Scientist: The target is an ArsR family transcriptional regulator: MNFKELTRNDMRLAMLRSIQDDGYALNESVLQSVLKLYGHNVSRDQVRTQIRWLEEQGLVSVEDVSGILVAKLTGRGVDVANGSAVVDGVKRPRPRG

The starting antibody Fv, numbered sequentially along each chain, is: VH: QVQLVQSGAEVKKPGASVKVSCKAFGYTFTLYYIHWVRQAPGQGLEWVGWIDPNNGDTRYAQKFQGRVTMTRDTSISTAYMELSRLRSDDTAVYYCARFNLINQIFGFDYWGQGTMVTVSS VL: DIQMTQSPSSVSASVGDRVTIACQASQSIKDSLNWYQQRPGKAPQLLIYKATNLYSGVPSRFSGSGSGTDFTLTINSLQPEDFATYYCQQTKGASTTFGGGTKLEIK

Backbone model:
């Protein structure tokens, strides 16, 4: 796994955990801001691409509201964010004591 | 408490530009899109566009593309709409409105008081 | 753009009456439909979101129904403060659009 893939997988976990922490739904603009805090300086289009990928994996459901994507965490998405399930392409979260 | 306060009424001649401000209070300005909606006298509501205050991204209704510019200043929690090459049929009340995407409402939950823009010879 | 057709354009009614207002979309918008009330000289106020959900603080005499292309706002037992103009709005498309409005006047 190269650095680009590792970075992408970390970003996807950060997205899932951020959605979980903020009431199980976040829009693409807030997710872009959160990713910047995690050190991921990505464009709006890149965030939209990752939201759609997460939707394809069944980890989020997506609503398009006047051209703005809102990602909602699914039960499977919660399991992946917590480390109870594993999905190829998402970094496994670290255990907490 | 959430409040949007707009700049005062404007009277302009055809061909001029107008810039309306919308100052946000009582919430985190960068978390909610600001839309602009206008209403000509005795007429219905017409969407002009939105701005994402977080990054400055915009989308404009096709009718206004090329004549409208939406900006913001996050340091003072203020959104702006500038409309150029004004015509008499641009006479309207211009509203800013907060679009709620955070609480799953997906609607305009707070509106400014409106700014009357009159375009006359 | 998705076109929203509202009917009737105006209606006269008395306090205590039941009124229905219709809104039709040019294509399916599922439940992506809001209703607003606008009193004379005031900004619009949100009444109903996602077709059927009553916004916080809105009296229970207001209700919304419909899905797809056909939507209805119902006002039961009209009160004096309900005489206003009502607008529907779709949020499905890339550009949001409003219906033409329905003016509710006192008979």
């Amino acid at each position: 796994m190269n650095f680009k893939e590792l970075t992408r997988n970390d970003m996807r976990l950060a997205m899932l955990r951020s959605i979980q922490d903020d009431g199980y739904a976040l829009n693409e603009s807030v997710l872009q801001s959160v990713l910047k805090l995690y050190g991921h300086n990505v464009s709006r289009d890149q965030v939209r691409t990752q939201i759609r990928w997460l939707e394809e994996q069944g980890l989020v459901s997506v609503e398009d509201v006047s051209g703005i994507l809102v990602a909602k965490l699914t039960g499977r998405g919660v399991d992946v964010a917590n480390g109870s399930a594993v999905v190829d392409g998402v970094k496994r979260p670290r255990p907490r004591g | 408490q959430v409040q949007l306060v707009q700049s005062g009424a404007e009277v302009k001649k055809p061909g001029a530009s107008v810039k309306v401000s919308c100052k946000a209070f009582g919430y985190t300005f960068t978390l909610y899109y600001i839309h602009w909606v206008r209403q000509a006298p005795g007429q219905g509501l017409e969407w002009v566009g939105w701005i994402d205050p977080n990054n400055g991204d915009t989308r404009y209704a096709q009718k206004f593309q090329g004549r409208v510019t939406m900006t913001r200043d996050t340091s003072i929690s203020t959104a702006y709409m500038e409309l150029s090459r004004l015509r008499s049929d641009d006479t309207a009340v211009y509203y800013c409105a907060r679009f709620n995407l955070i609480n799953q409402i997906f609607g305009f939950d707070y509106w400014g008081q409106g700014t009357m823009v009159t375009v006359s010879s | 753009d998705i076109q929203m057709t509202q009917s009737p354009s105006s209606v006269s009614a008395s306090v205590g009456d039941r009124v229905t207002i219709a809104c039709q979309a040019s294509q399916s918008i599922k439940d992506s439909l809001n209703w607003y009330q606008q009193r004379p000289g005031k900004a619009p106020q949100l009444l109903i979101y996602k077709a059927t959900n009553l916004y916080s603080g809105v009296p229970s005499r207001f209700s919304g129904s419909g899905s797809g292309t056909d939507f209805t706002l119902t006002i039961n037992s009209l009160q004096p403060e309900d005489f206003a103009t009502y607008y529907c709005q779709q949020t499905k498309g890339a550009s949001t659009t409003f219906g033409g409005g329905t003016k509710l006047e006192i008979k």

All structures and binding changes here are computed predictions rather than measurements.

The first mutant is VH N55D+F106Y. VH Asn55 hydrogen-bonds to target Gln32 and Arg44, and VH Phe106 rests against target Glu63, Val65 and Val70. Does the pair help or harm binding?

Colleague: It is predicted to help, and becomes the current lead. VH Asp55 forms a salt bridge with target Arg44, displacing the one from VH Asp57. VH Tyr106 keeps the ring's packing and adds a hydrogen bond to target Glu63. Either the charge or the hydroxyl could be responsible.

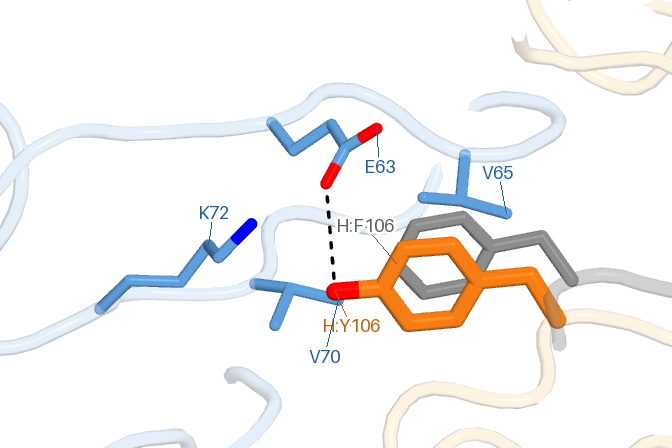
VH F106Y beside target Glu63, Val65, Val70 and Lys72, with the old side chain gray, the new one orange and target residues blue. Here and below, any dashes link polar atoms that lie close in one sampled model; the text follows the consensus of the predictions, so the two can differ.

Scientist: VH D55N + VL T91P alters that bridge to target Arg44 and a backbone partner of target Ser66. Does it compromise binding?

Colleague: Yes, predicted binding suffers. VL Pro91 keeps the backbone bond, and VH Asn55 turns to target Gln32. Target Arg44 regains VH Asp57 but loses its bridges from VH positions 52 and 55, so weaker charge pairing may be the cost.

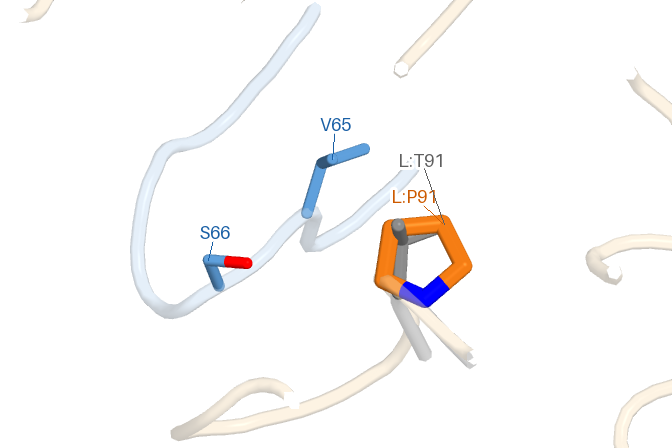
VL T91P beside target Val65 and Ser66.

Scientist: Take VH Y33F+N54W + VL A94Y. VH Tyr33 contacts target Ser29, Ile68 and Arg44, VH Asn54 hydrogen-bonds to target Ser29 and Ser33, and VL Ala94 grazes target Ser66 and Gly67. Improvement or liability?

Colleague: A severe predicted liability. The binder cannot be placed reliably, so its contacts are unknown. Two bulky rings replacing small residues may crowd the interface.

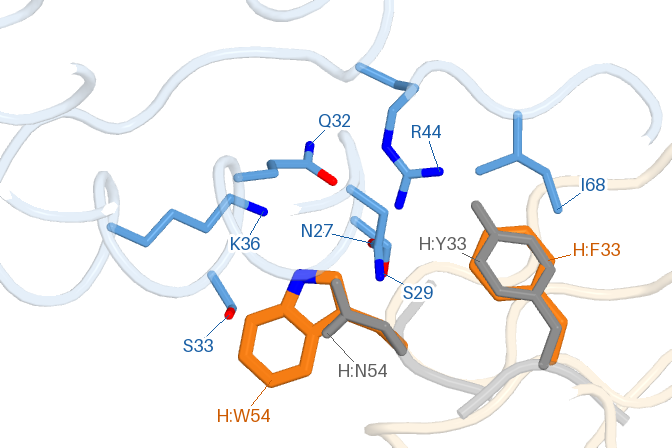
VH Y33F+N54W near target Ser29, Ser33, Arg44 and Ile68.

Scientist: In VH D55N+Q104G + VL A94S, the old residues respectively bridge to target Arg44, contact target Ala25 and Lys72, and skim target Ser66 and Gly67. Which way does binding move?

Colleague: Downward, in the prediction. VH Asn55 trades the salt bridge for a hydrogen bond to target Gln32, VH Gly104 has no lasting contact, and VL Ser94 stays peripheral. Either VH loss could explain it.

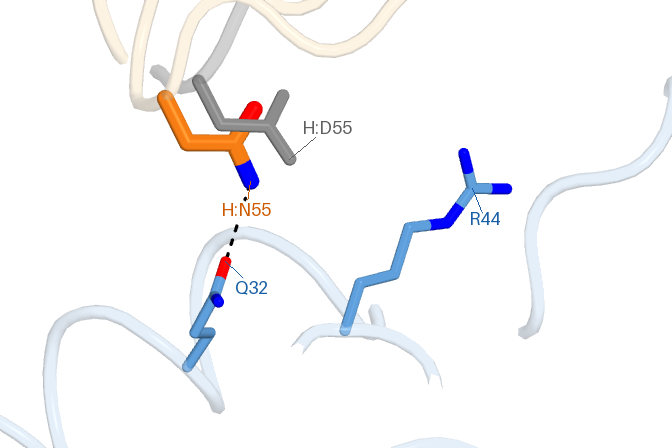
VH D55N beside target Gln32 and Arg44.

Scientist: VH Phe99 lies against target Val65 and Ile68. Tell me plainly whether VH F99L helps or harms.

Colleague: It helps predicted binding and joins the current lead. VH Leu99 still touches target Val65, while VH Leu101 now reaches target Val70. A smaller hydrophobic side chain may let CDR-H3 settle better against these nonpolar strand residues.

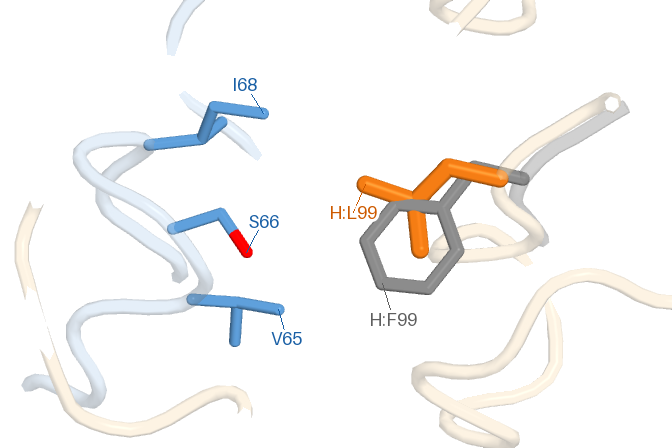
VH F99L beside target Val65, Ser66 and Ile68.

Scientist: VL Ala94 only brushes target Ser66 and Gly67. Does VL A94S alone compromise binding?

Colleague: No, it is predicted to match the current lead, which stays. VL Ser94 remains marginal, probably leaving its hydroxyl little to do. VL Gly93 gains a backbone hydrogen bond to target Ser66 without evident benefit.

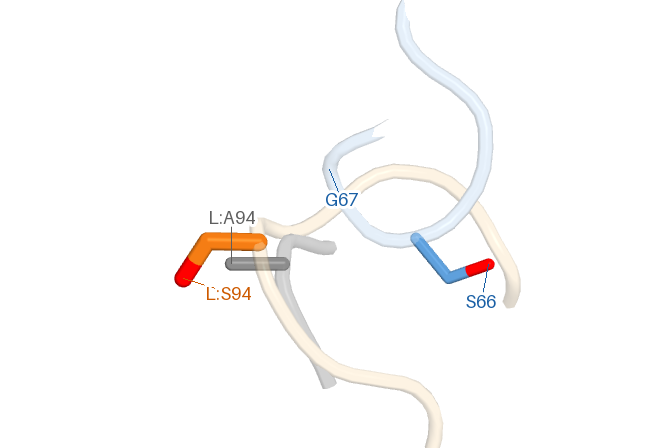
VL A94S beside target Ser66 and Gly67.

Scientist: VL Lys92 hardly reaches target Asp64. Does VL K92H improve binding, or is it a liability?

Colleague: Neither; it is modelled as neutral and isn't kept. VL His92 makes equally slight contact, which may explain the tolerance. New backbone bonds from VL Gly93 to target Asp64, Ser66 and Gly67 bring no clear gain.

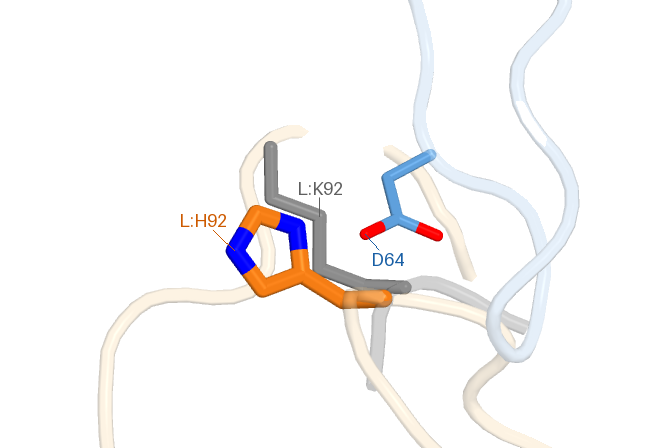
VL K92H beside target Asp64.

Scientist: VH Tyr33 sits against target Ser29 and Ile68 and hydrogen-bonds to target Arg44. In which direction does VH Y33N take binding?

Colleague: Steeply downward, by prediction. VH Asn33 retains only target Ile68, and VH Asn54 loses a hydrogen bond to target Ser29. The short amide probably cannot fill the ring's space between the target's helix and strand.

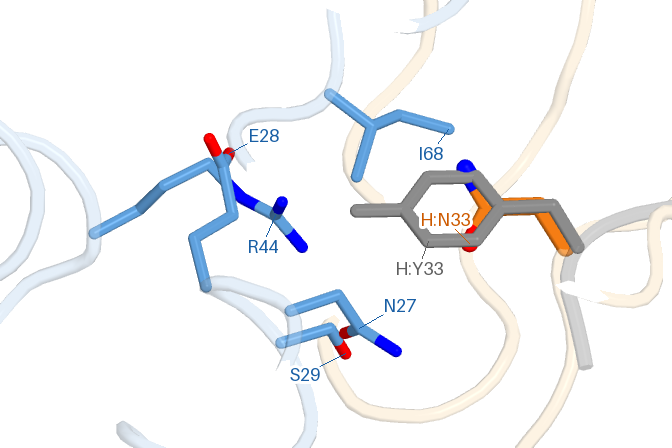
VH Y33N near target Ser29, Arg44 and Ile68.

Scientist: VH Y33L+D55Y+R59H replaces that same tyrosine, the aspartate paired with target Arg44, and an arginine lying on target Gly67. Does it help or harm?

Colleague: It greatly harms predicted binding. VH Leu33 keeps only target Ile68, VH Tyr55 leans on target Gln32 with no salt bridge, and VH His59 loses contact. VH Asp57 picks up target Arg44, apparently too little to offset the missing ring at VH 33 and charge at VH 55.

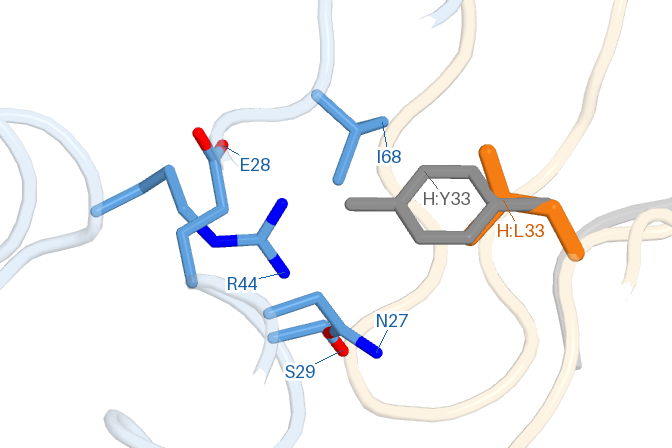
VH Y33L near target Ser29, Arg44 and Ile68.

Scientist: VH Asp55 pairs with target Arg44, and VH Leu99 touches target Val65. Does VH D55S+L99F compromise binding?

Colleague: Yes, the predicted loss is large. VH Ser55 scarcely reaches target Gln32 or Arg44. VH Phe99 still meets target Val65, but VH Leu101 loses target Val70. Losing the bridge probably compounds the reversal of a favorable swap.

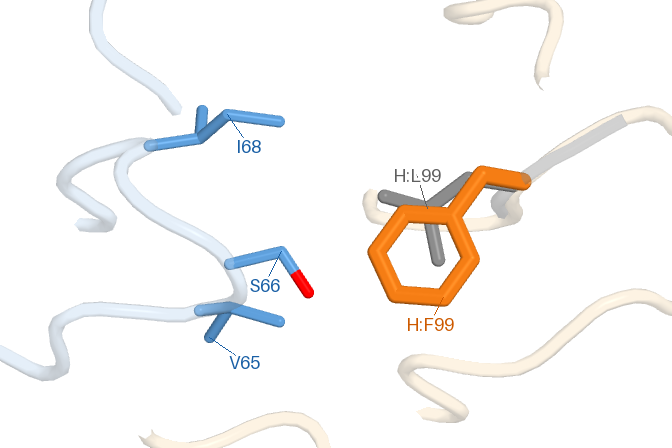
VH L99F beside target Val65, Ser66 and Ile68.

Scientist: VH Leu101 nestles among target Asn27, Val65, Ile68 and Val70, while VH Tyr106 contacts target Glu63 and Val65. Is VH L101H+Y106H an improvement or a liability?

Colleague: A major predicted liability, with no dependable bound arrangement to inspect. Polar histidines likely suit this mostly hydrophobic patch poorly, though the two effects cannot be separated.

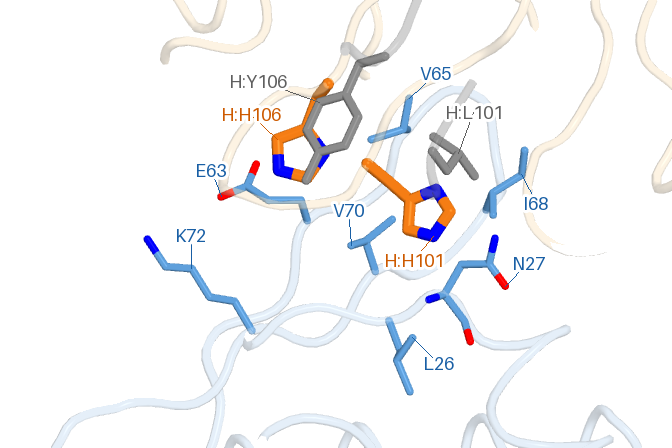
VH L101H+Y106H near target Asn27, Glu63, Val65, Ile68 and Val70.

Scientist: Consider VH W50R+R59T + VL G93S. VH Trp50 touches target Ile68 and bonds to the backbone of target Ser66, VH Arg59 lies on target Gly67, and VL Gly93 skims that loop. Which way does binding go?

Colleague: There is no clear predicted change, so the current lead stands. VH Arg50 reproduces both tryptophan contacts, plausibly because it also combines a nonpolar stretch with a hydrogen-bond donor. VH Thr59 loses contact, and VL Ser93 stays at the margin.

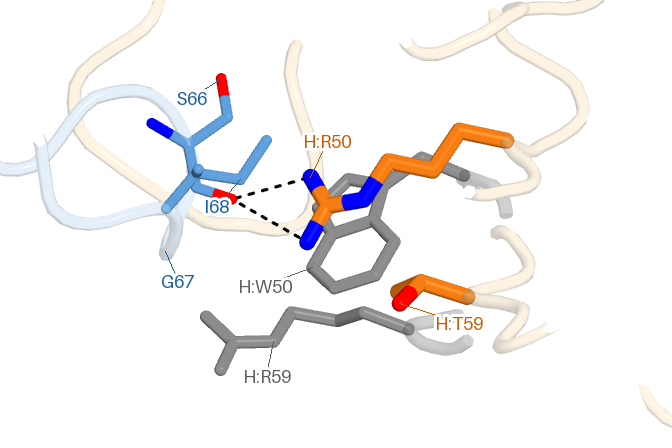
VH W50R+R59T beside target Ser66, Gly67 and Ile68.

Scientist: VH N54Y+D55L+R59K changes the residues that hydrogen-bond to target Ser29 and Ser33, bridge to target Arg44 and touch target Gly67. Help or harm?

Colleague: Harm, according to the prediction. VH Tyr54 rests on target Ser33, VH Leu55 rests on target Arg44, and VH Lys59 only grazes the target's loop. Packing seems a poor substitute for hydrogen bonds and charge pairing on these polar helices.

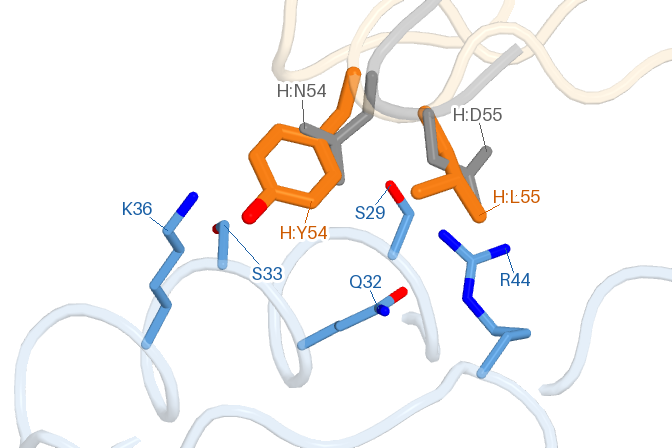
VH N54Y+D55L near target Ser29, Gln32, Ser33 and Arg44.

Scientist: VH Leu99 contacts target Val65, and VL Thr96 brushes target Ser66. Does VH L99P + VL T96V compromise binding?

Colleague: Yes, binding is expected to weaken. VL Val96 remains peripheral, but VH Pro99 loses contact, and VH Leu101 lets go of target Asn27 and Val70. Proline's constrained backbone may reshape CDR-H3.

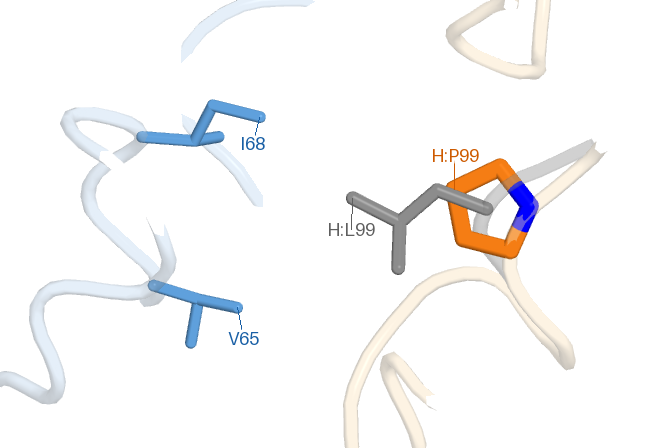
VH L99P beside target Val65 and Ile68.

Scientist: Now VH N100D + VL K92H+A94T. VH Asn100 has no persistent target contact, VL Lys92 grazes target Asp64, and VL Ala94 grazes target Ser66 and Gly67. Improvement or liability?

Colleague: It improves predicted binding, and all three swaps enter the current lead. VH Asp100 still lacks a partner, and VL His92 and Thr94 touch only lightly. VL Gly93 gains backbone bonds to target Asp64 and Ser66. VH Tyr106 gains packing against target Lys72, losing target Val65 and its hydrogen bond to target Glu63. Similar backbone bonds accompany the neutral VL K92H alone, so the contacts don't clearly explain the gain.

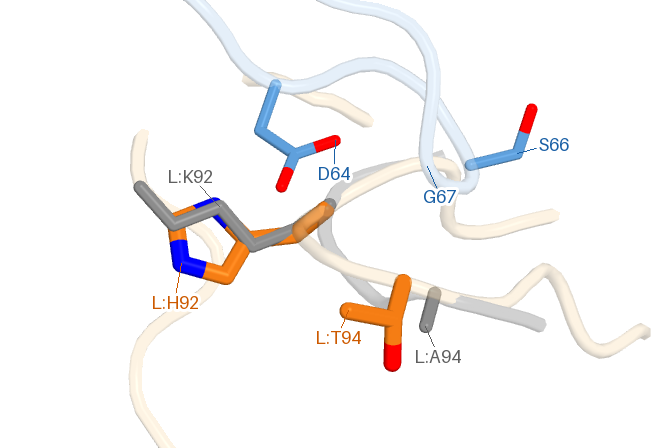
VL K92H+A94T beside target Asp64, Ser66 and Gly67.

Scientist: VH Tyr33 still meets target Ser29 and Ile68 and hydrogen-bonds to target Arg44. Which way does VH Y33F alone move binding?

Colleague: Neither way, by prediction, and the current lead keeps tyrosine. VH Phe33 preserves the packing without the hydrogen bond, while VH Asp57 bridges to target Arg44. The ring seems to matter more than the hydroxyl, which points toward VH N54W or VL A94Y as the trouble in the earlier triple mutant.

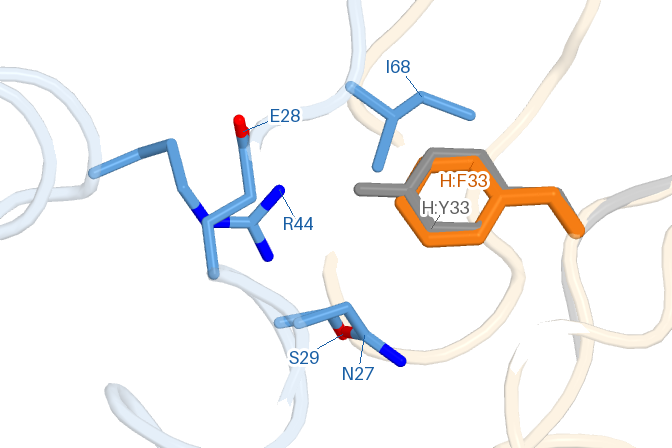
VH Y33F near target Ser29, Arg44 and Ile68.

Scientist: Which design is best overall?

Colleague: The one carrying VH N55D+F99L+N100D+F106Y + VL K92H+A94T, predicted to bind far better than the start: VH: QVQLVQSGAEVKKPGASVKVSCKAFGYTFTLYYIHWVRQAPGQGLEWVGWIDPNDGDTRYAQKFQGRVTMTRDTSISTAYMELSRLRSDDTAVYYCARLDLINQIYGFDYWGQGTMVTVSS VL: DIQMTQSPSSVSASVGDRVTIACQASQSIKDSLNWYQQRPGKAPQLLIYKATNLYSGVPSRFSGSGSGTDFTLTINSLQPEDFATYYCQQTHGTSTTFGGGTKLEIK

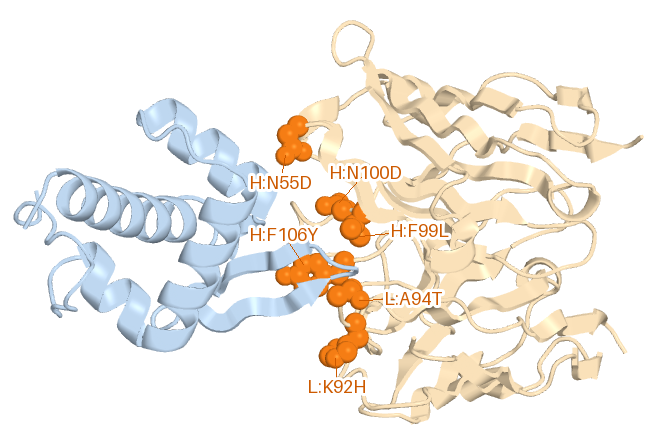
The whole final complex, with the target pale blue, the binder pale orange and side chains that differ from the start as orange spheres.

Scientist: So what does this target want from a binder?

Colleague: Along the target's helices, the predictions favor compact polar partners: VH Asn54 for target Ser29 and Ser33, and VH Asp52 and Asp55 for target Arg44. Every mutant that replaces VH Asp55 fares worse, although each carries other swaps too. VH 33 needs an aromatic ring, tyrosine or phenylalanine, spanning target Ser29 and Ile68.

On the strands, they favor leucines at VH 99 and 101 against the patch of target Val65, Ile68 and Val70, with VH Tyr106 at its charged edge beside target Glu63 and Lys72. VL Lys50 pairs with target Glu63, and VL Thr91 and Gly93 hold the target's Ser66 loop through backbone bonds. VH 50 and 59 and VL 92 to 94 tolerate some variation.

The predictions argue against losing the ring at VH 33 or the charge at VH 55, and against phenylalanine at VH 99. On the weaker evidence of combined swaps, they also discourage proline at VH 99, histidines at VH 101 and 106, and bulky rings at VH 54 or VL 94.